# Fitting an antibody to a basic patch on UvrC

How do you grip a surface crowded with arginines? Their flexible side chains end in positive charges that are costly to bury without a partner. This site, on the GIY-YIG domain of UvrABC system protein C from Prochlorococcus marinus, mixes them with hydrophobic residues, so a binder faces both kinds of chemistry.

Target: NDPGCYLMKDGEDRLLYVGKSKKLRNRVRSYFRSGNELSPRISLMVRQVADIELIVTDNESEALTLESNLIKSHQPYFNV

Starting antibody Fv: VH: QVQLQQSGAELMKPGASVKISCKATGYTFKDYFIAWVKQRPGHGLEWIGEIYPKVNFINYNEKFKGKATFTADTSSNTAYMQLSSLTSEDSAVYYCARGGEKPTGLDYWGQGTTLTVSS VL: DIQMTQTTSSLSASLGDRVTISCRASQDIDDELNWYQQKPDGTVKLLIYYADNLESGVPSRFSGSGSGTDYSLTISNLEQEDIATYFCQQSKDDPWTFGGGTKLEIK

Backbone model:
Amino acid sequence: NDPGCYLMKDGEDRLLYVGKSKKLRNRVRSYFRSGNELSPRISLMVRQVADIELIVTDNESEALTLESNLIKSHQPYFNV
Amino acid sequence: QVQLQQSGAELMKPGASVKISCKATGYTFKDYFIAWVKQRPGHGLEWIGEIYPKVNFINYNEKFKGKATFTADTSSNTAYMQLSSLTSEDSAVYYCARGGEKPTGLDYWGQGTTLTVSS
Amino acid sequence: DIQMTQTTSSLSASLGDRVTISCRASQDIDDELNWYQQKPDGTVKLLIYYADNLESGVPSRFSGSGSGTDYSLTISNLEQEDIATYFCQQSKDDPWTFGGGTKLEIK
């Protein structure tokens, strides 16, 4: 259970959302357990997810940098 | 009416592989995690890992990486666990169980599948 | 890994008794503690989730309590059908881990 980024993708392999976490698998699991009080916007995103990619980093600082770069380069619809 | 039906008992030789099935009925299969749990006689329960079938998100207990492989077939509402390179240490009862709503734990369990590995 | 300890491996009690089964975690698990019943035939049922919430369909004579590292399952007014092994399990962090179990016998 490592630090890094998770990339939420739809059924057409389009990137919906990028996030980071100290504990990637715990964070990703939380999106898919019912009763996890997600905002309406995030709930809409989750319903579209068909695939998830995880990119492990050595530490949180690298995860933050990677997240920023992925958001800049891909402009995912559900990232602010 | 949620039910998880597992495949029958297996008698295997060391070095072989086995695939255990877990067929779900009574709920929307792809929307819930399926966990796999090992129970050896005289030992407690060990969580092997879980799969979220909708997106094929898989989370293995590190102890079982390389031993167990999870798959799920959403068209047949069936989860599978393959155990490879069997040894006598793999002899156990194996359960599948549904990961319930937050924070509900493993709310429905299969009946268990007994695996015996003998030379 | 978070270790879960049930120090009592077996317990004998009489019909109608109240029993308490203890479970201790090696670190704070923030009430992410579940209890399961395994009958002699191997069937497993969830009894209590998130430390003290009764699962639907479970008799009210079962209750959970505790916080932090120390948790308990209480069974009041024991019935014959309560013959089983009881396991605690933490869902705070991977890998999820179980206690060693407490076997309940009725005499």
């Amino acid at each position: 259970n490592d630090p890094g980024c998770y990339l939420m993708k739809d059924g057409e392999d389009r990137l919906l959302y990028v996030g980071k976490s100290k504990k990637l698998r715990n964070r990703v699991r939380s999106y898919f357990r019912s009763g996890n009080e997600l905002s309406p916007r995030i709930s809409l995103m989750v319903r579209q997810v068909a695939d998830i990619e995880l990119i492990v980093t050595d530490n949180e600082s690298e995860a933050l940098t990677l997240e920023s770069n992925l958001i800049k380069s891909h402009q995912p619809y559900f990232n602010v | 009416q949620v039910q998880l039906q597992q495949s029958g008992a297996e008698l295997m030789k060391p070095g072989a592989s086995v695939k255990i099935s877990c067929k779900a009925t009574g709920y929307t299969f792809k929307d819930y995690f399926i966990a796999w749990v090992k129970q050896r006689p005289g030992h407690g329960l060990e969580w092997i890992g879980e799969i979220y079938p909708k997106v094929n998100f898989i989370n293995y207990n590190e102890k079982f990486k390389g031993k167990a492989t999870f798959t799920a077939d959403t068209s047949s509402n069936t989860a599978y666990m393959q155990l490879s390179s069997l040894t006598s240490e793999d002899s156990a009862v194996y359960y599948c169980a549904r990961g319930g709503e937050k924070p509900t734990g493993l709310d429905y369990w299969g009946q268990g599948t007994t695996l015996t590995v003998s030379s | 890994d978070i270790q879960m300890t049930q120090t009592t491996s077996s317990l004998s009690a009489s019909l109608g008794d109240r029993v308490t089964i203890s479970c201790r975690a090696s670190q704070d698990i923030d009430d992410e503690l579940n209890w399961y019943q395994q009958k002699p035939d191997g069937t497993v049922k969830l009894l209590i989730y998130y430390a003290d919430n009764l699962e639907s369909g479970v008799p009210s004579r079962f209750s959970g309590s505790g916080s932090g590292t120390d948790y308990s399952l209480t069974i009041s007014n024991l019935e014959q059908e309560d013959i089983a092994t009881y396991f605690c399990q933490q869902s705070k962090d991977d890998p999820w881990t179980f206690g060693g179990g407490t076997k309940l016998e009725i005499k």

All structures and binding effects here are computed, and none is measured. H: and L: mark the binder's heavy and light chains, each numbered sequentially, while unprefixed residues belong to the target. Each step mutates the reference, the best design so far, and is judged against it.

## Step 1: H:Asn56→Asp + H:Phe57→Leu + H:Lys102→Tyr

Problem: H:Asn56 has no steady contact, H:Phe57 rests against Arg25 and Val28, and H:Lys102 grazes Arg33 and Gly35. Would I regret ordering these mutations?

Solution: Probably, as predicted binding worsens. The variant has no reliable placement on the target, so contacts cannot single out a culprit.

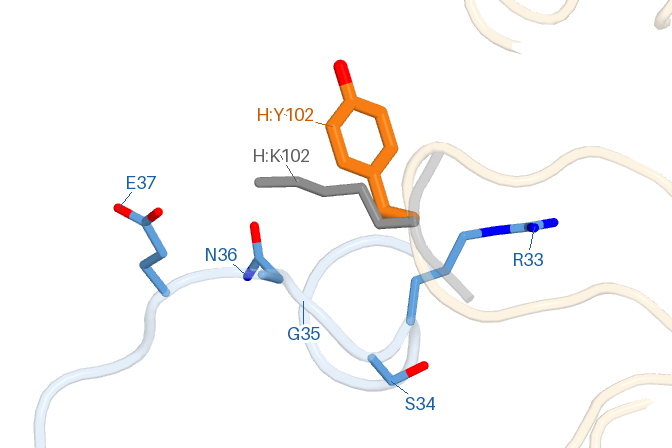
H:Lys102→Tyr, overlaid on the reference pose near Arg33, Ser34 and Gly35, with old side chain gray, new orange and target residues blue. Here and below, any dashes link polar atoms that lie close in one sampled model; the text counts only contacts that most of the models share.

## Step 2: H:Gly99→Ser

Problem: H:Gly99, in CDR-H3, just brushes Arg33. How does serine change affinity?

Solution: Predicted affinity falls, and the binding mode becomes uncertain. A neutral hydroxyl may add bulk while offering arginine too little in return.

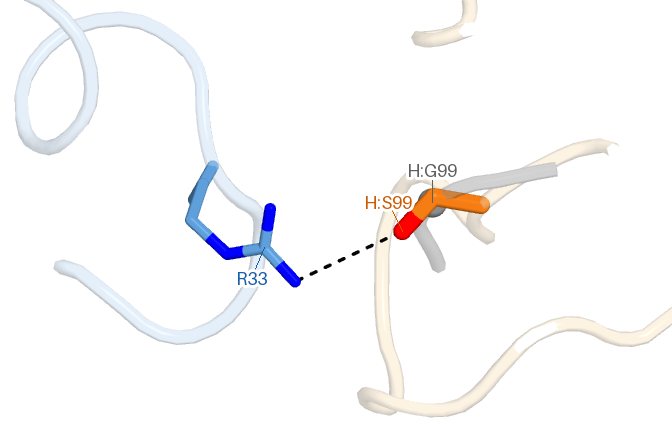
H:Gly99→Ser beside Arg33.

## Step 3: H:Tyr52→Lys + H:Asn59→Asp

Problem: In CDR-H2, H:Tyr52 lies against Phe32 and H:Asn59 against Arg25. Does this pair favor or disfavor binding?

Solution: It is predicted to disfavor it, with no dependable pose. Trading an aromatic contact for a positive charge near arginines may outweigh anything aspartate offers.

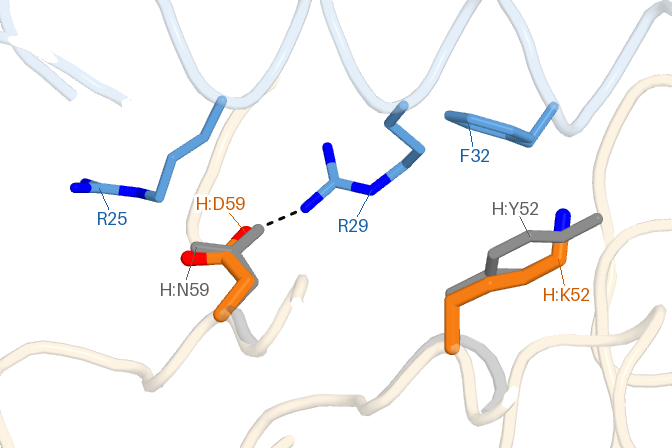
H:Tyr52→Lys + H:Asn59→Asp near Arg25, Arg29 and Phe32.

## Step 4: H:Phe57→Leu

Problem: The H:Phe57 ring covers Arg25 and Val28. Does leucine alone bind better?

Solution: No, modelled binding is worse and the pose is unsettled. A broad, flat ring probably suits this helix surface better than a branched chain.

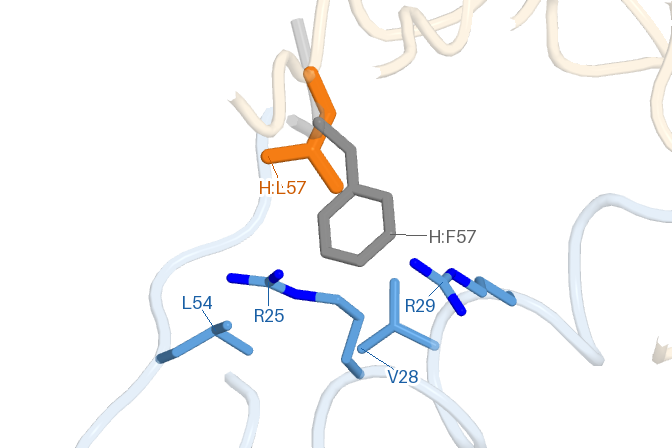
H:Phe57→Leu near Arg25 and Val28.

## Step 5: H:Phe33→Tyr + L:Asp94→Leu

Problem: H:Phe33, in CDR-H1, contacts Arg29, Phe32 and Arg33, while L:Asp94, in CDR-L3, forms a salt bridge with Arg29. True or false: these mutations weaken binding.

Solution: False, predicted binding strengthens, and this becomes the reference. H:Tyr33 hydrogen-bonds to the Arg29 backbone and packs against Arg29 and Phe32. L:Leu94 lies along Arg25 and Arg29, its backbone bonding to Asn26.

Together these gains apparently outweigh losing the L:Asp94 bridge, the H:Glu50 bridge to Arg33 and the H:Val55 contact with Ile52. Arginine's hydrocarbon stem can be a packing surface too.

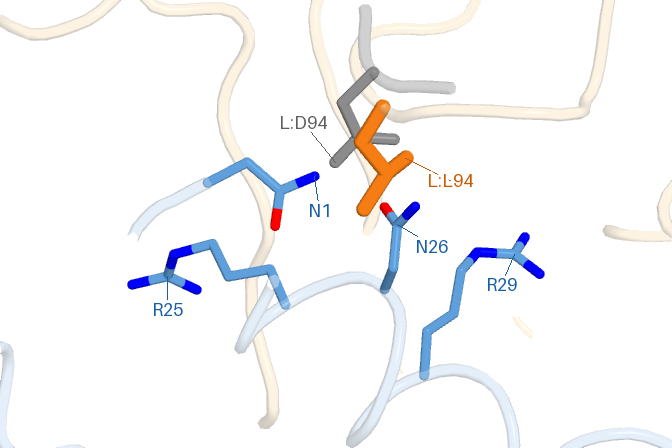
L:Asp94→Leu among Arg25, Asn26 and Arg29.

## Step 6: H:Tyr33→Gln + L:Asp93→Glu

Problem: H:Tyr33 holds Arg29 and Phe32, and L:Asp93 bridges to Lys23 while hydrogen-bonding to Asn26. Could you tell me whether this pair improves affinity?

Solution: No, computed affinity drops sharply, leaving no trustworthy pose. Glutamine lacks the ring, and glutamate may overreach its partners.

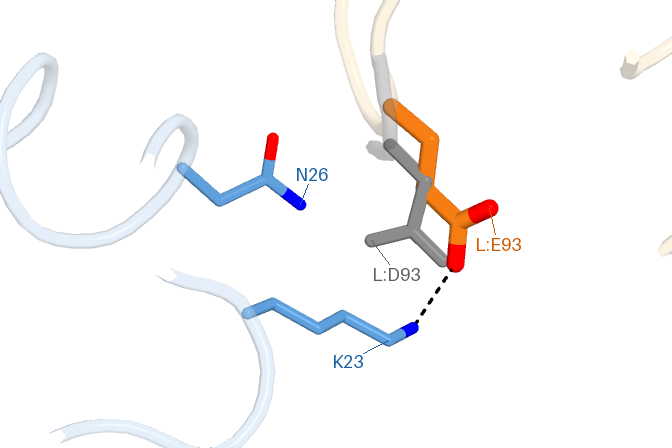
L:Asp93→Glu beside Lys23 and Asn26.

## Step 7: H:Thr104→Val + L:Asp93→His + L:Leu94→Gly

Problem: H:Thr104 touches Arg29, L:Asp93 pairs with Lys23 and Asn26, and L:Leu94 contacts Arg25, Asn26 and Arg29. Is this an order I'd regret?

Solution: Probably, since predicted binding is far worse and the placement doubtful. Removing both charge and packing from CDR-L3 is a plausible cause.

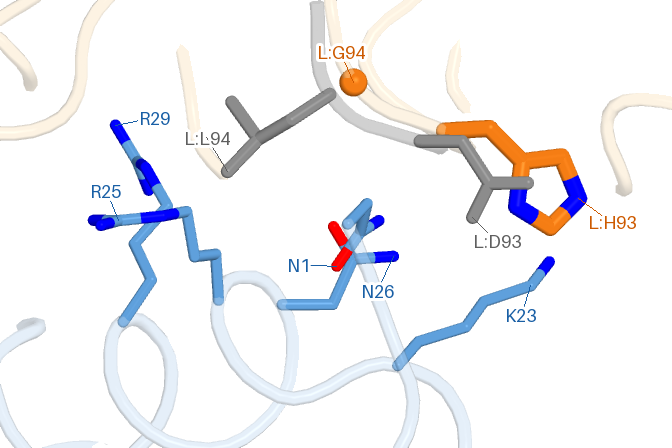
L:Asp93→His + L:Leu94→Gly, overlaid on the reference pose near Lys23, Arg25, Asn26 and Arg29.

## Step 8: H:Gly99→Asp

Problem: In the current reference, H:Gly99 makes no lasting contact. What does aspartate do to affinity?

Solution: It raises predicted affinity greatly and joins the reference. H:Asp99 forms salt bridges with both Arg29 and Arg33. Nearby, H:Tyr32 meets Ser34, the H:Gly100 backbone bonds to Arg33, and H:Lys102 settles against Arg33, although H:Glu50 loses its packing with Arg29. Since serine lost ground here in the earlier background, negative charge is the likely advantage.

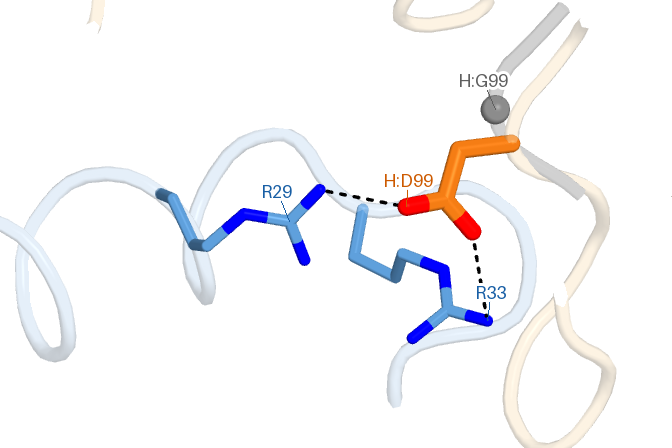
H:Gly99→Asp with Arg29 and Arg33.

## Step 9: H:Tyr32→Phe + H:Glu50→Asp + H:Thr104→Ala

Problem: H:Tyr32 contacts Ser34, H:Glu50 bridges to Arg29, and the H:Thr104 backbone bonds to Arg33. Does trimming all three favor binding?

Solution: It strongly disfavors binding in the model. H:Asp50 keeps the bridge, but H:Phe32 and H:Ala104 only skim their partners. The H:Gly100 bond to Arg33 and an H:Phe57 contact with Arg29 also disappear, suggesting that several small losses add up.

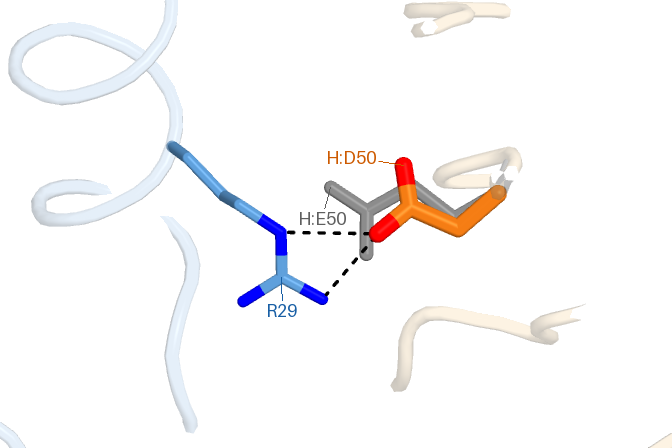
H:Glu50→Asp beside Arg29.

## Step 10: H:Val55→Leu + H:Gly100→Trp

Problem: H:Val55 sits against Val49 and Ala50, and H:Gly100 bonds to Arg33 through its backbone. Do larger residues bind better?

Solution: No, this pair is predicted to bind much worse, without a convincing pose. Tryptophan may crowd the loop beside Arg33, though its effect is not isolated.

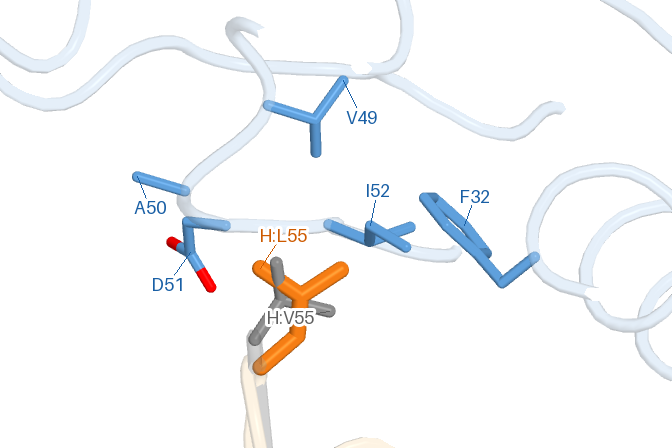
H:Val55→Leu near Phe32, Val49, Ala50 and Ile52.

## Step 11: H:Tyr33→Leu + H:Gly100→Asn + H:Lys102→Trp

Problem: H:Tyr33 grips Arg29 and Phe32, H:Gly100 and H:Lys102 contact Arg33, and H:Lys102 shares a backbone hydrogen bond with Ser34. True or false: this trio weakens binding.

Solution: True, predicted binding is much weaker and no clear pose emerges. Leucine cannot supply tyrosine's hydrogen bond, and replacing glycine may strain CDR-H3.

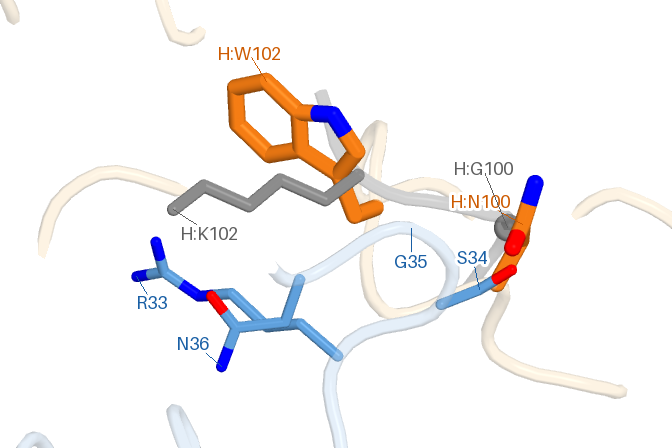
H:Gly100→Asn + H:Lys102→Trp near Arg33 and Ser34.

## Step 12: H:Tyr52→Lys + H:Asn59→Gln

Problem: H:Tyr52 leans on Phe32, and H:Asn59 touches and hydrogen-bonds to Arg25. Might these mutations improve affinity?

Solution: No, expected affinity plunges and the pose is unreliable. Lysine is common to this step and step 3, making it a suspect, but H:Asn59 changes both times too.

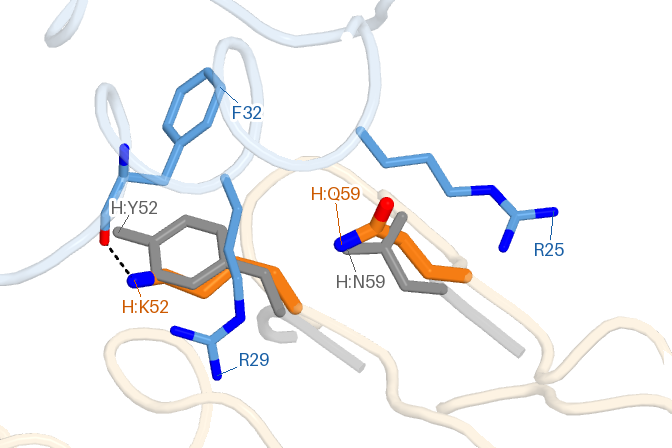
H:Tyr52→Lys + H:Asn59→Gln near Arg25, Arg29 and Phe32.

## Step 13: L:Asp93→Tyr

Problem: L:Asp93 makes a salt bridge with Lys23 and a hydrogen bond with Asn26. Would I regret ordering tyrosine?

Solution: Probably, because predicted binding is far worse. L:Tyr93 hardly reaches either residue, and new L:Leu94 packing against Asn26 does not compensate. A short acid seems to fit here, consistent with the losses in variants carrying glutamate or histidine.

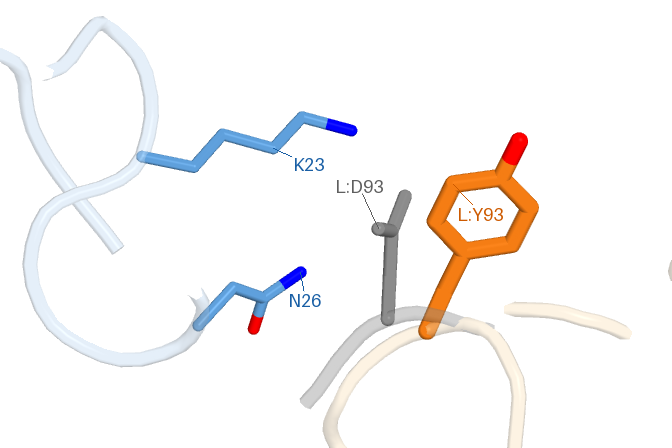
L:Asp93→Tyr beside Lys23 and Asn26.

## Step 14: H:Tyr33→Glu + H:Glu50→Gln + H:Thr104→Tyr

Problem: H:Tyr33 contacts Arg29 and Phe32, H:Glu50 pairs with Arg29, and the H:Thr104 backbone bonds to Arg33. How does affinity respond to this trio?

Solution: Computed affinity falls steeply, with no credible placement. A relocated acid may be poor compensation for losing a ring and an established salt bridge.

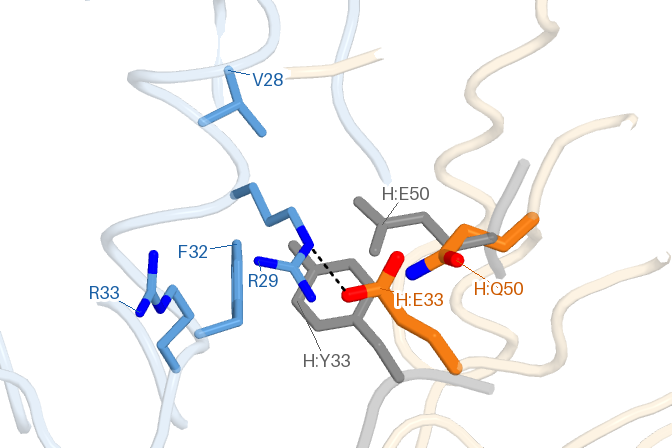
H:Tyr33→Glu + H:Glu50→Gln near Arg29, Phe32 and Arg33.

## Step 15: H:Tyr33→Ala + H:Tyr52→Asn + H:Val55→Leu

Problem: Both tyrosines touch Phe32, H:Tyr33 also holds Arg29, and H:Val55 meets Val49 and Ala50. Is binding favored or disfavored?

Solution: It is heavily disfavored in the prediction, and the pose is uncertain. Removing both rings probably leaves Phe32 poorly covered.

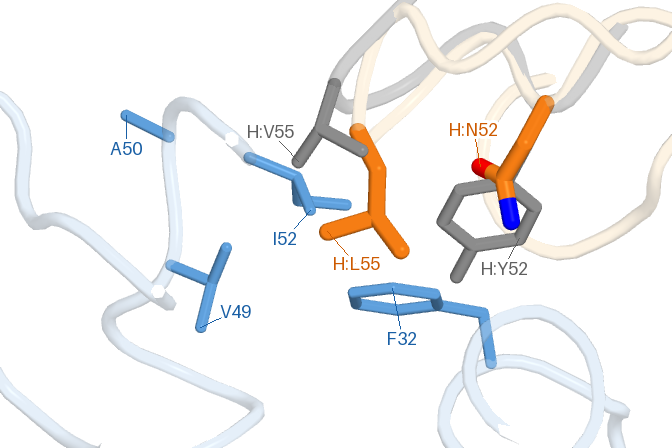
H:Tyr52→Asn + H:Val55→Leu, overlaid on the reference pose near Phe32, Val49, Ala50 and Ile52.

## Step 16: H:Pro103→His + H:Gly105→Lys

Problem: H:Pro103 and H:Gly105 only graze Arg33. Does replacing them make a better binder?

Solution: No, modelled binding is much worse. Neither new residue holds a contact. Arg33 loses its H:Asp99 bridge, H:Gly100 bond and H:Lys102 packing, despite new hydrogen bonds from the H:Lys102 backbone to Arg33 and from H:Thr104 to Arg29. Proline and glycine may shape the loop for their neighbors.

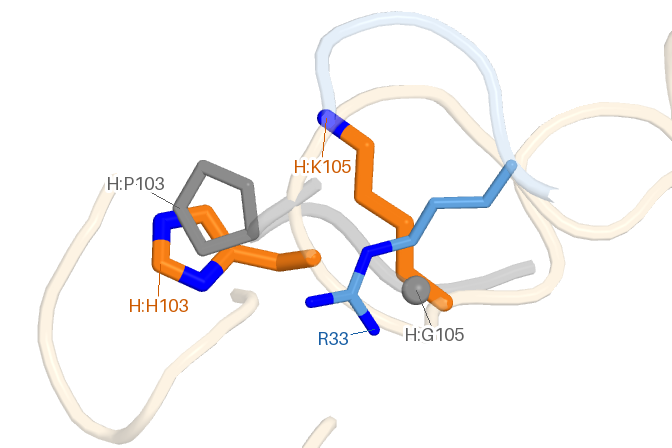
H:Pro103→His + H:Gly105→Lys near Arg33.

## Step 17: H:Tyr32→Ser + H:Lys102→Tyr

Problem: H:Tyr32 rests on Ser34, while H:Lys102 packs against Arg33 and bonds backbone to backbone with Ser34. True or false: this pair weakens binding.

Solution: True, predicted binding declines. H:Tyr102 preserves both interactions and H:Glu50 regains packing with Arg29, but H:Ser32 has no steady contact, making the missing ring the likelier cause.

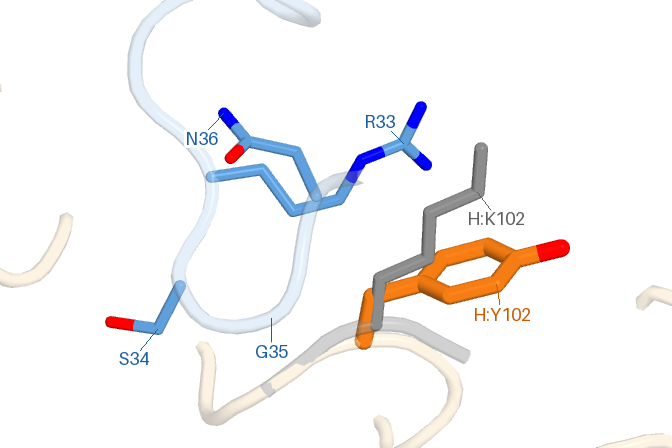
H:Lys102→Tyr near Arg33 and Ser34.

## Step 18: H:Val55→Leu + H:Lys102→His + L:Trp96→Asp

Problem: H:Val55 contacts Val49 and Ala50, H:Lys102 engages Arg33 and Ser34, and L:Trp96 lies against Arg29. Could you say whether affinity improves?

Solution: Yes, predicted affinity improves, and this becomes the reference. H:Leu55 adds Phe32 and Ile52 to valine's contacts, L:Asp96 bridges to Arg29, and H:His102 only brushes Ser34 and Gly35. Elsewhere, L:Glu32 bridges to Arg33, the L:Ser91 backbone bonds to Arg29, and H:Glu50 packs against Arg29.

H:Asp99 loses its Arg29 bridge, and packing lapses between H:Phe57 and Ile52 and between H:Asn59 and Arg25. Fuller hydrophobic coverage and rearranged charge pairs may explain the gain, but no mutation is isolated. Leucine's losses in steps 10 and 15 may reflect its companions.

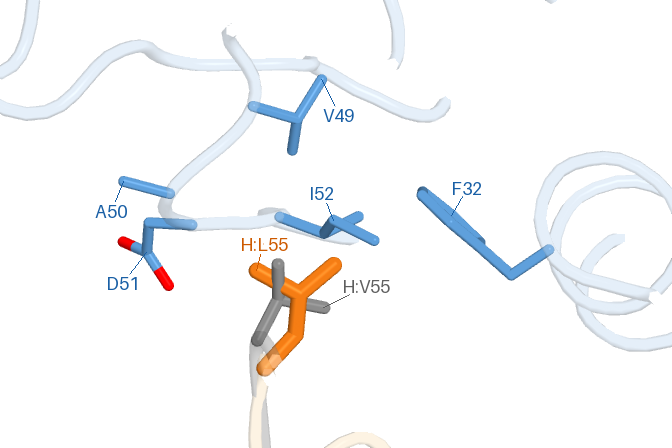
H:Val55→Leu with Phe32, Val49, Ala50 and Ile52.

## What the predictions favor

The best design comes from step 18, with a confidently modelled interface and far better predicted binding than the start. It carries H:Phe33→Tyr + H:Val55→Leu + H:Gly99→Asp + H:Lys102→His + L:Asp94→Leu + L:Trp96→Asp.

Final design: VH: QVQLQQSGAELMKPGASVKISCKATGYTFKDYYIAWVKQRPGHGLEWIGEIYPKLNFINYNEKFKGKATFTADTSSNTAYMQLSSLTSEDSAVYYCARDGEHPTGLDYWGQGTTLTVSS VL: DIQMTQTTSSLSASLGDRVTISCRASQDIDDELNWYQQKPDGTVKLLIYYADNLESGVPSRFSGSGSGTDYSLTISNLEQEDIATYFCQQSKDLPDTFGGGTKLEIK

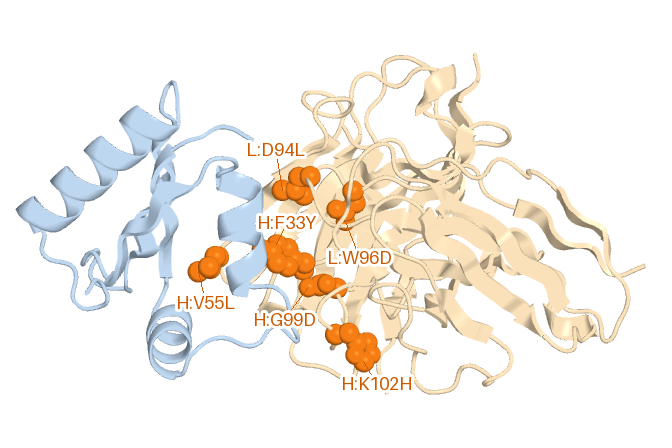
The final complex, with the target pale blue, the binder pale orange and mutated side chains as orange spheres.

The predictions favor well-placed acids: H:Glu50 and L:Asp96 for Arg29, L:Glu32 for Arg33, and L:Asp93 for Lys23 and Asn26. H:Asp99 brings a large predicted gain on its own, although its bridges are not among the final contacts.

They also favor rings and hydrophobic packing: H:Tyr33 and H:Tyr52 around Phe32, H:Phe57 on Val28, and H:Tyr32 on Ser34. H:Leu55 covers Val49, Ala50 and Ile52, while L:Leu94 lies along Arg25 and Arg29. The H:Asn59 amide supplies a hydrogen bond to Arg25.

The clearest things to avoid, each tested alone, are leucine at H:57, serine at H:99 and tyrosine at L:93. Combined mutations also caution against stripping the heavy-chain tyrosines, putting lysine at H:52, or replacing H:Gly100, H:Pro103 and H:Gly105, which probably shape CDR-H3 around Arg33.